Scientist: The target is a bacterial DUF5615 domain-containing protein, with this sequence: MRVLLDECVPWPMHKLLAGHDCTSTQWRGWKGIKNGDLIRLAEQEFDLFITSDQNLRYQQNLAGRRLAILELSTTDLRRILTASGDIVAAVATIGSGDFRHLEIP

The starting nanobody, numbered sequentially along its chain, is: QVQLVESGGGVVQPGRSLRLSCAASGFTSTNYVDGWYRQAPGKQRELVAYIFVKKGTIFYADSVKGRFTISRDNSKNTMYLQMNSLKPEDTAVYYCARAVVDDTIEAYWGQGTQVTVSS

The two are predicted to dock like this:
């Protein structure tokens, strides 16, 4: 899959996404774009958007979109890497247009 | 009570092979991702390989592609990692994990098995 990591999501977690084509909103020059515009732009070029924005699904109409969204409960790299099994499974099983919240302890 | 038990680790010379097993018990879900992870001393735990059982989708870390093979025996509820052409850099504690996928995702871990590749 073509995977976009939000700017607050730590880049080193991409090592858990072996076999996918990863980039970040910062490297795309999309830093600071409002969520509605970001989702619209991301859907054109990506299959999966990984974010920590807990309000995204409440603020945006996600129905009928192709873009899959994985919402992480934290941006702490250590906690993310400790939850590696959960993250790998979330990415392996997420389908087109799915929204999945992953609670990381 | 769910349980994962690894076996098959040991000390081997470079170039040799080992086969790791991960026996699962107590699980009722049929929707899960099984995987092998490893952690060398002073290093972060890393993904080695996984299989999404429902779809048969398999991934390998680049460092093990072509040398390691993940497989399952569903009748024994057991996952395997065949490790060929072992190198000293493969030395680590190897962990199996099962992530049960339903409304949420929950990963369960074995206790690990030591693999040492050296003289």
């Amino acid at each position: 899959m073509r995977v976009l990591l939000d700017e607050c999501v730590p880049w080193p977690m991409h090592k858990l996404l072996a076999g996918h084509d990863c980039t970040s909103t910062q490297w795309r020059g999309w830093k600071g774009i409002k969520n509605g515009d970001l989702i619209r732009l991301a859907e054109q070029e990506f299959d999966l958007f990984i974010t920590s924005d807990q309000n995204l699904r409440y603020q945006q109409n996600l129905a009928g979109r192709r873009l899959a969204i994985l919402e992480l409960s934290t941006t702490d790299l250590r906690r993310i890497l400790t939850a590696s099994g959960d993250i790998v499974a979330a990415v392996a099983t997420i389908g087109s247009g799915d929204f999945r919240h992953l609670e990381i302890p | 009570q769910v349980q994962l038990v690894e076996s098959g680790g040991g000390v081997v010379q470079p170039g040799r092979s080992l086969r790791l097993s991960c026996a699962a018990s107590g699980f009722t879900s049929t929707n899960y991702v099984d995987g092998w992870y490893r952690q060398a001393p002073g290093k972060q735990r890393e993904l080695v390989a996984y299989i999404f059982v429902k779809k048969g989708t398999i991934f390998y870390a680049d460092s093990v592609k072509g040398r390691f093979t993940i497989s399952r025996d569903n009748s024994k509820n057991t996952m395997y990692l065949q490790m060929n052409s072992l190198k000293p850099e493969d030395t680590a504690v190897y962990y199996c994990a099962r992530a049960v996928v339903d409304d949420t995702i929950e990963a369960y871990w074995g206790q690990g098995t030591q693999v040492t590749v050296s003289s």

Colleague: Every structure and effect described here is computed by a prediction model, not measured.

Scientist: The first trial is F52Y in CDR2, where Phe52 rests against the target's Thr93. What does adding a hydroxyl do?

Colleague: Predicted affinity rises, making this the current lead. Tyr52 rests against the same helical threonine, so the contacts don't explain the gain.

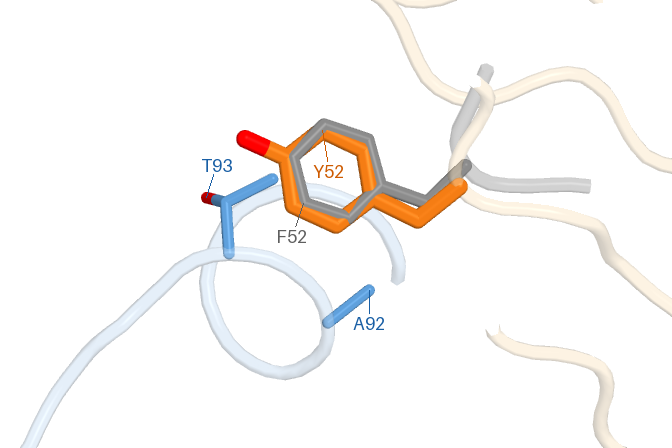
F52Y is shown with the old side chain in gray, the new one in orange, and the target's Ala92 and Thr93 in blue. In every panel, a dashed line is a polar contact in that particular model; only those that persist from model to model count as bonds in the text.

Scientist: What about Y52R+F59Y? Both are in CDR2, with Tyr52 on the target's Thr93 and Phe59 against its loop residues Gly19 and His20.

Colleague: That pair comes out far behind in the prediction. The nanobody can't be placed reliably, so there are no contacts to interpret. Trading a ring for a flexible, charged chain at 52 may be costly, but either replacement could be responsible.

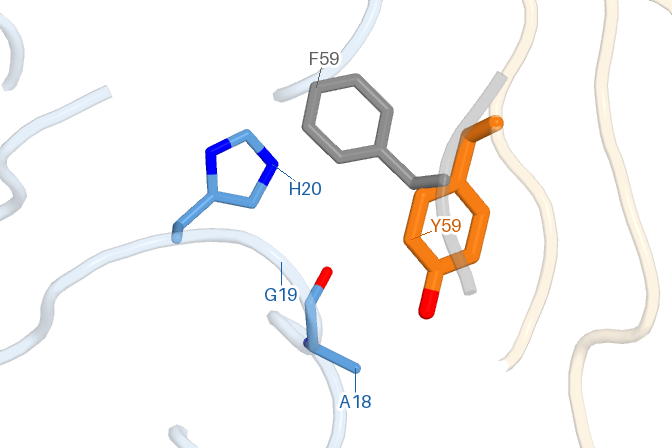
F59Y is shown beside the target's Ala18, Gly19 and His20.

Scientist: F59N+E106K removes the ring from that target loop and reverses a charge in CDR3, where Glu106 only grazes the target's Asp86. How does it fare?

Colleague: It comes out ahead in the prediction, and both replacements join the current lead. Asn59 hydrogen-bonds to the backbone of the target's Ala18, and framework Tyr37 gains contact with the target's Ser84. Lys106 still only grazes Asp86, though a positive charge may suit that acidic neighbor better. Neither replacement can be credited alone.

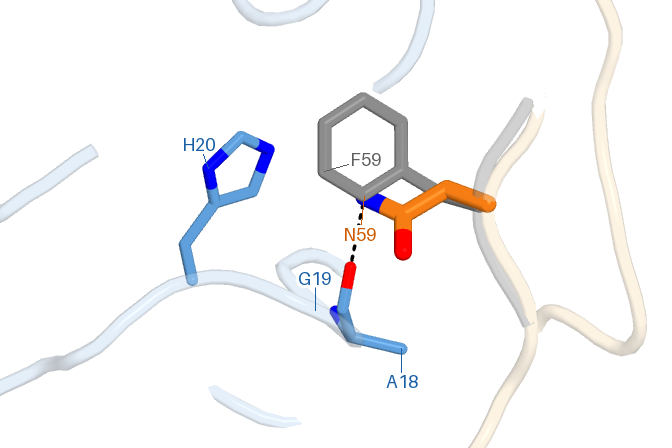
F59N appears with Ala18, Gly19 and His20 of the target.

Scientist: Next is Y50R+I105V. Tyr50 in CDR2 lies on the target's Val88 and Ala92, while Ile105 in CDR3 nestles among the target's Asp86, Ala89, Ala90 and Arg100.

Colleague: Predicted affinity falls sharply, and no dependable binding arrangement emerges. Arginine would bring a long, charged chain to a nonpolar helix face, and valine would fill less space than isoleucine. Either or both might hurt.

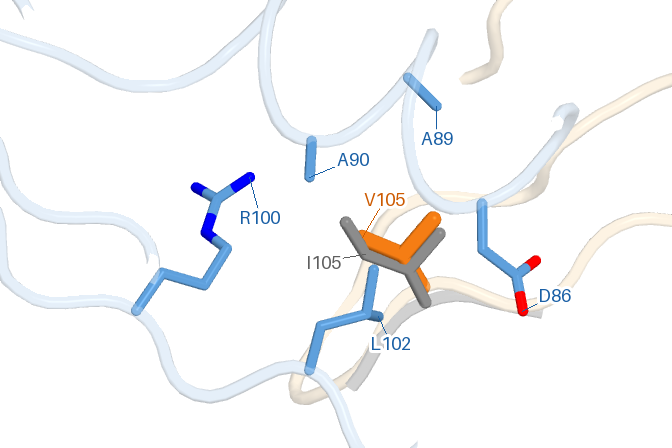
I105V is shown among the target's Asp86, Ala89, Ala90, Arg100 and Leu102.

Scientist: And Y52S+A107Q? Tyr52 meets the target's Thr93. Ala107 in CDR3 sits against the target's Gly85, with its backbone hydrogen-bonded to neighboring Asp86.

Colleague: The prediction puts it far behind the current lead. Ser52 only brushes the target's Ala92 and Thr93, while Gln107 stays against Gly85 and hydrogen-bonds to its backbone. Some contacts appear elsewhere, but framework Tyr37 loses the target's Ser84 and Val88, and framework Gln44 loses the target's Leu81. A longer side chain at 107 may lever the framework away, although the missing ring at 52 could also matter.

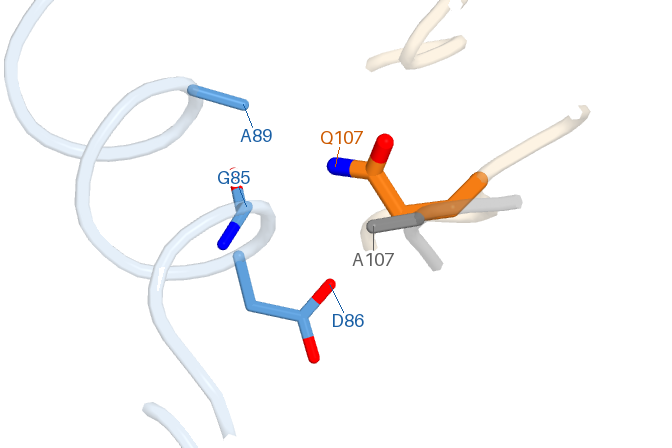
A107Q is drawn with the target's Gly85, Asp86 and Ala89.

Scientist: N59I replaces the asparagine that hydrogen-bonds to the target's Ala18 backbone. What happens?

Colleague: Predicted affinity is about the same, and the current lead keeps Asn59. Ile59 lies against the target's Ala18 and Gly19, so nonpolar contact seems able to stand in for the hydrogen bond.

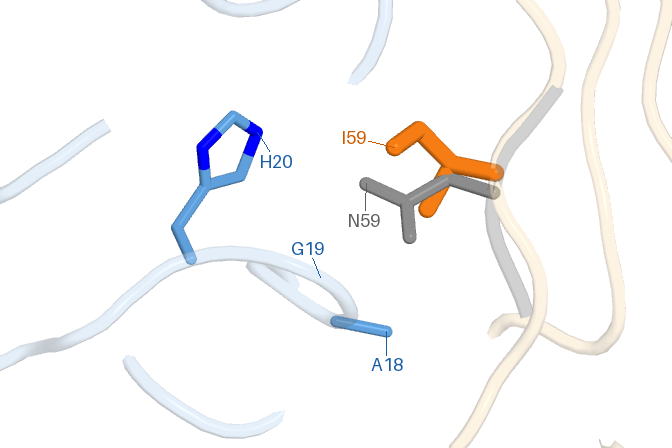
N59I is shown next to the target's Ala18, Gly19 and His20.

Scientist: How about Y50V, which shrinks the side chain covering the target's Val88 and Ala92?

Colleague: It comes out roughly level in the prediction and isn't carried forward. Val50 still reaches Val88, while the binder's Val33 picks up Ala92 and its Leu47 meets the target's Ala18. The binder's Tyr37 loses the target's Ser84. The ring at 50 appears dispensable, perhaps because its neighbors compensate.

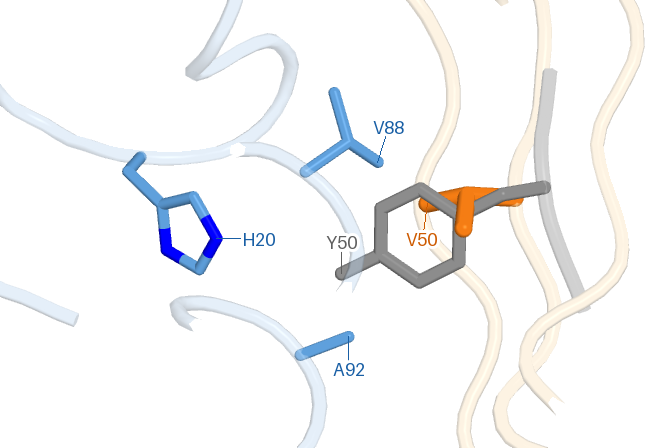
Y50V appears beside the target's His20, Val88 and Ala92.

Scientist: A107R changes the alanine that touches the target's Gly85 and bonds through its backbone to Asp86. What does a positive charge do there?

Colleague: Predicted affinity falls a long way. Arg107 stays on Gly85 and forms a salt bridge with Asp86, but the binder's Tyr37 and Gln44 lose their hold on the target's Leu81, Ser84 and Val88. The same losses accompany Gln107, suggesting that a long side chain here displaces the framework at a cost the salt bridge can't repay.

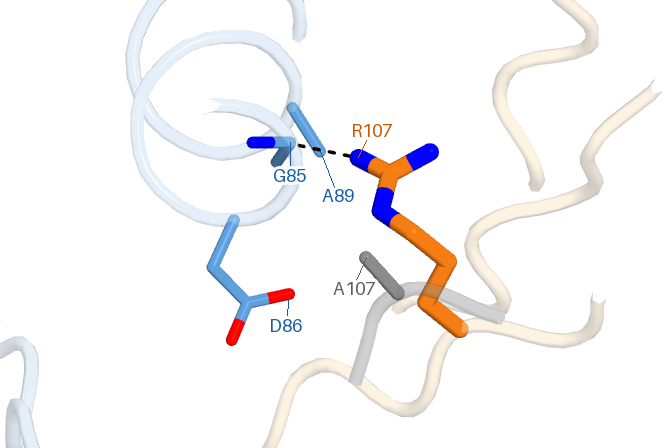
A107R is shown with the target's Gly85, Asp86 and Ala89.

Scientist: D102W+I105M alters CDR3 twice. Asp102 hardly reaches the target's Arg100, whereas Ile105 contacts that arginine and the target helix at Asp86, Ala89 and Ala90.

Colleague: This one lands far behind in the prediction. Trp102 finds no consistent partner, Met105 keeps the alanines and arginine but loses Asp86, and the binder's Tyr37 leaves the target's Ser84. Flexible methionine may fit less snugly than branched isoleucine, though its effect can't be separated from the tryptophan's.

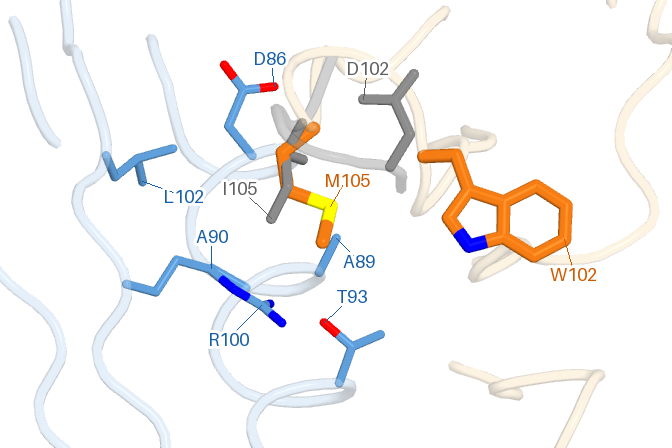
D102W+I105M is shown with target residues including Asp86, Ala89, Ala90 and Arg100.

Scientist: What of D102E, which lengthens that acidic side chain at the fringe of the target's Arg100?

Colleague: Predicted affinity holds steady, and Asp102 stays. Glu102 also makes only glancing contact with the arginine, so the extra reach seems to add nothing.

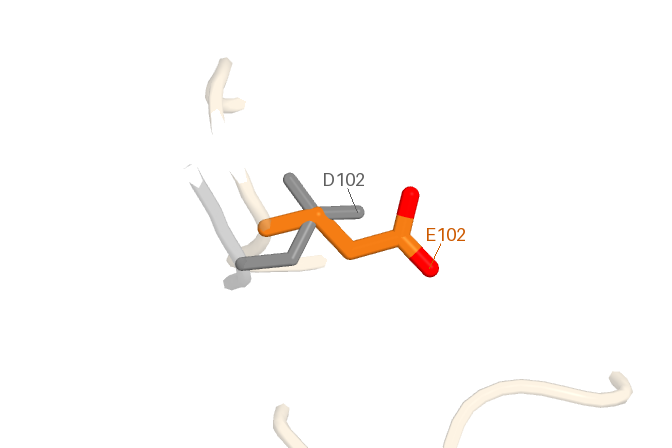
D102E is shown with no target residue near enough to draw.

Scientist: Y50R+Y52P replaces the tyrosines lying along the target's Val88, Ala92 and Thr93. Where does that come out?

Colleague: Far behind in the prediction, with no trustworthy placement of the nanobody. Arginine may again be a poor match for the helix face, and proline could distort the CDR2 backbone, but the pair isolates neither effect.

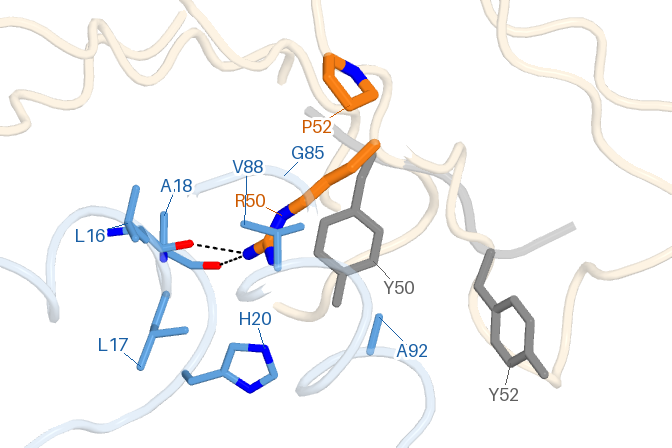
Y50R+Y52P appears with target residues including Ala18, His20, Val88 and Ala92.

Scientist: Then I105L+A107F. Ile105 sits between the target's helix and Arg100, and Ala107 meets the target's Gly85 and Asp86.

Colleague: There is a large fall in predicted affinity, and the complex is too uncertain to read. Both replacements are nonpolar, so shape may be the problem: leucine branches at a different carbon, and phenylalanine needs much more room than alanine.

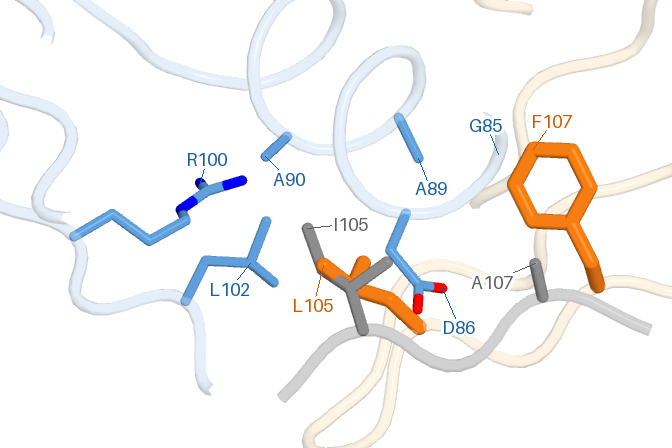
I105L+A107F is drawn with the target's Gly85, Asp86, Ala89, Ala90, Arg100 and Leu102.

Scientist: How does Y50F+A99M do? Tyr50 covers the target's Val88 and Ala92, and Ala99 in CDR3 just skims the target's Gly85 and Ala89.

Colleague: Predicted affinity falls steeply, again without a reliable arrangement. Since the valine variant manages without a hydroxyl at 50, crowding by Met99 is a plausible cause, though unproven.

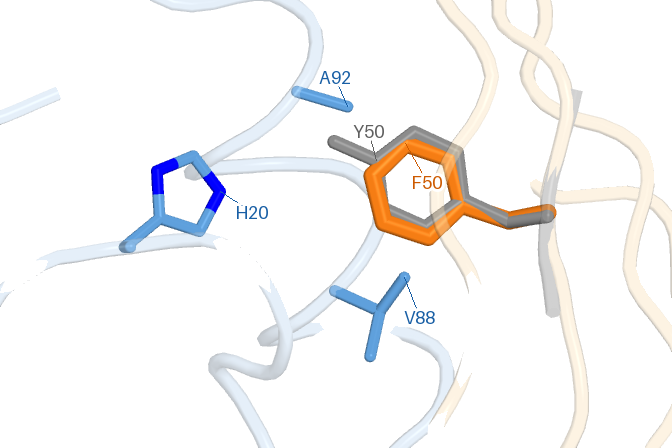
Y50F is shown near the target's His20, Val88 and Ala92.

Scientist: I105R comes alone, replacing the isoleucine against the target's Asp86, Ala89, Ala90 and Arg100. What follows?

Colleague: It comes out behind in the prediction. Arg105 makes no stable contact with the target. Other contacts shift, with the binder's Leu47 gaining the target's Leu16 and the binder's Trp109 losing the target's Gly85. A patch of alanines beside a positive residue probably suits a compact hydrophobic group better than another positive charge.

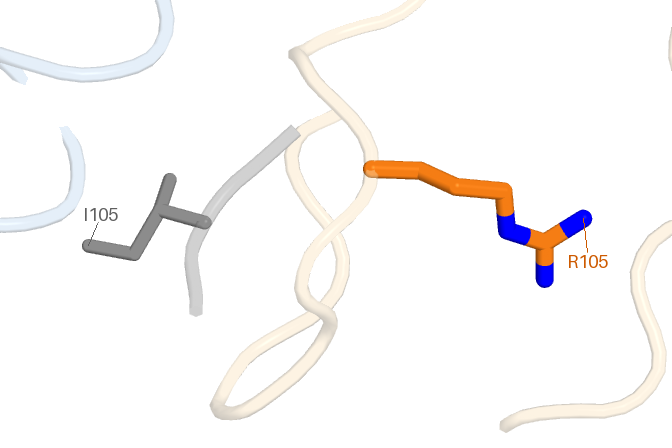
I105R is shown with the old binder laid onto the new pose and no target residue close enough to draw.

Scientist: Y50F+I105F puts phenylalanine at two sites, one facing the target's Val88 and Ala92, the other its Asp86, Ala89, Ala90 and Arg100. What is the result?

Colleague: The prediction leaves it far behind. Phe50 keeps the tyrosine's contacts, while Phe105 keeps the alanines and arginine but loses Asp86, as methionine does. That hints at a poor fit at 105, without clearing Phe50.

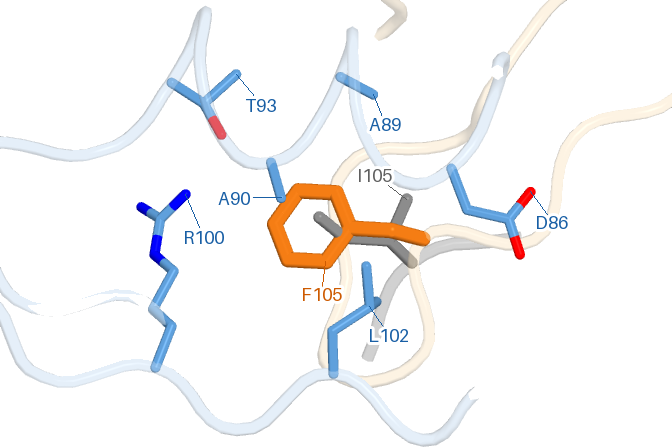
I105F appears among the target's Asp86, Ala89, Ala90, Thr93, Arg100 and Leu102.

Scientist: What about Y50D+A107T? Tyr50 lies on the target's Val88 and Ala92, and Ala107 touches the target's Gly85, with a backbone hydrogen bond to Asp86.

Colleague: Predicted affinity rises, and the pair enters the current lead. Thr107 keeps alanine's contacts and adds hydrogen bonds to the side chain and backbone of Asp86. Asp50 retains Val88, and the binder's Val33 takes up Ala92. The backbone of the binder's Asp102 bonds to the target's Arg100, while the binder's Tyr37 and Trp109 lose the target's Ser84 and Gly85, respectively. Threonine may be short enough to fit while supplying a useful hydroxyl, but Asp50 could share the credit.

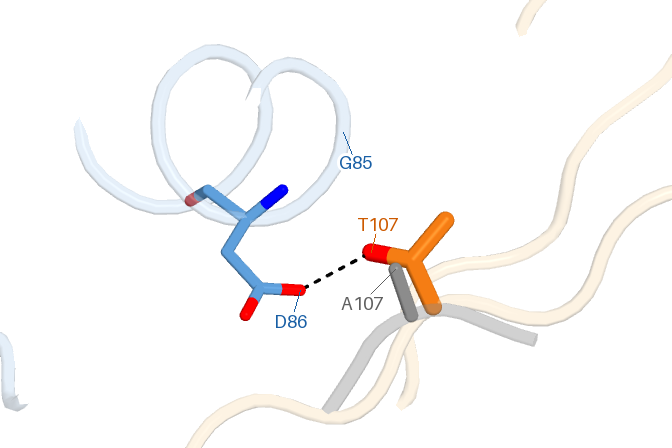
A107T is shown beside the target's Gly85 and Asp86.

Scientist: Which design is best overall?

Colleague: The one carrying Y50D+F52Y+F59N+E106K+A107T. It comes out far ahead of the start in the prediction, with a confidently modelled interface. Its sequence is: QVQLVESGGGVVQPGRSLRLSCAASGFTSTNYVDGWYRQAPGKQRELVADIYVKKGTINYADSVKGRFTISRDNSKNTMYLQMNSLKPEDTAVYYCARAVVDDTIKTYWGQGTQVTVSS

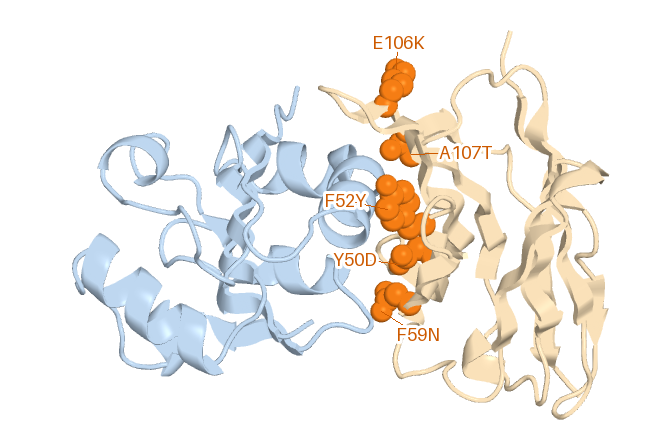
The final complex has the target in pale blue and the binder in pale orange, with side chains that differ from the start as orange spheres.

Scientist: So what does this target want from a binder?

Colleague: The predictions favor a close fit along the target's helical surface from Leu81 to Thr93. The binder's Tyr37 and Leu47 cover the target's Val88, its Gln44 meets Leu81, and its Val33 lies on Ala89 and Ala92. In CDR3, they favor isoleucine at 105, tucked between the target's helix and its strand residues Arg100 and Leu102, and a small residue at 107, such as a threonine that can hydrogen-bond to the target's Asp86.

In CDR2, tyrosine is preferred at 52, against the target's Thr93. Position 59 accepts asparagine or isoleucine beside the target loop, and 50 can be smaller than tyrosine while still reaching the target's Val88. The predictions argue against arginine at 105 and long or bulky residues at 107, even when a salt bridge forms. Other replacements at 105, arginine or phenylalanine at 50, and loss of the ring at 52 also warrant caution, though that evidence comes only from paired replacements.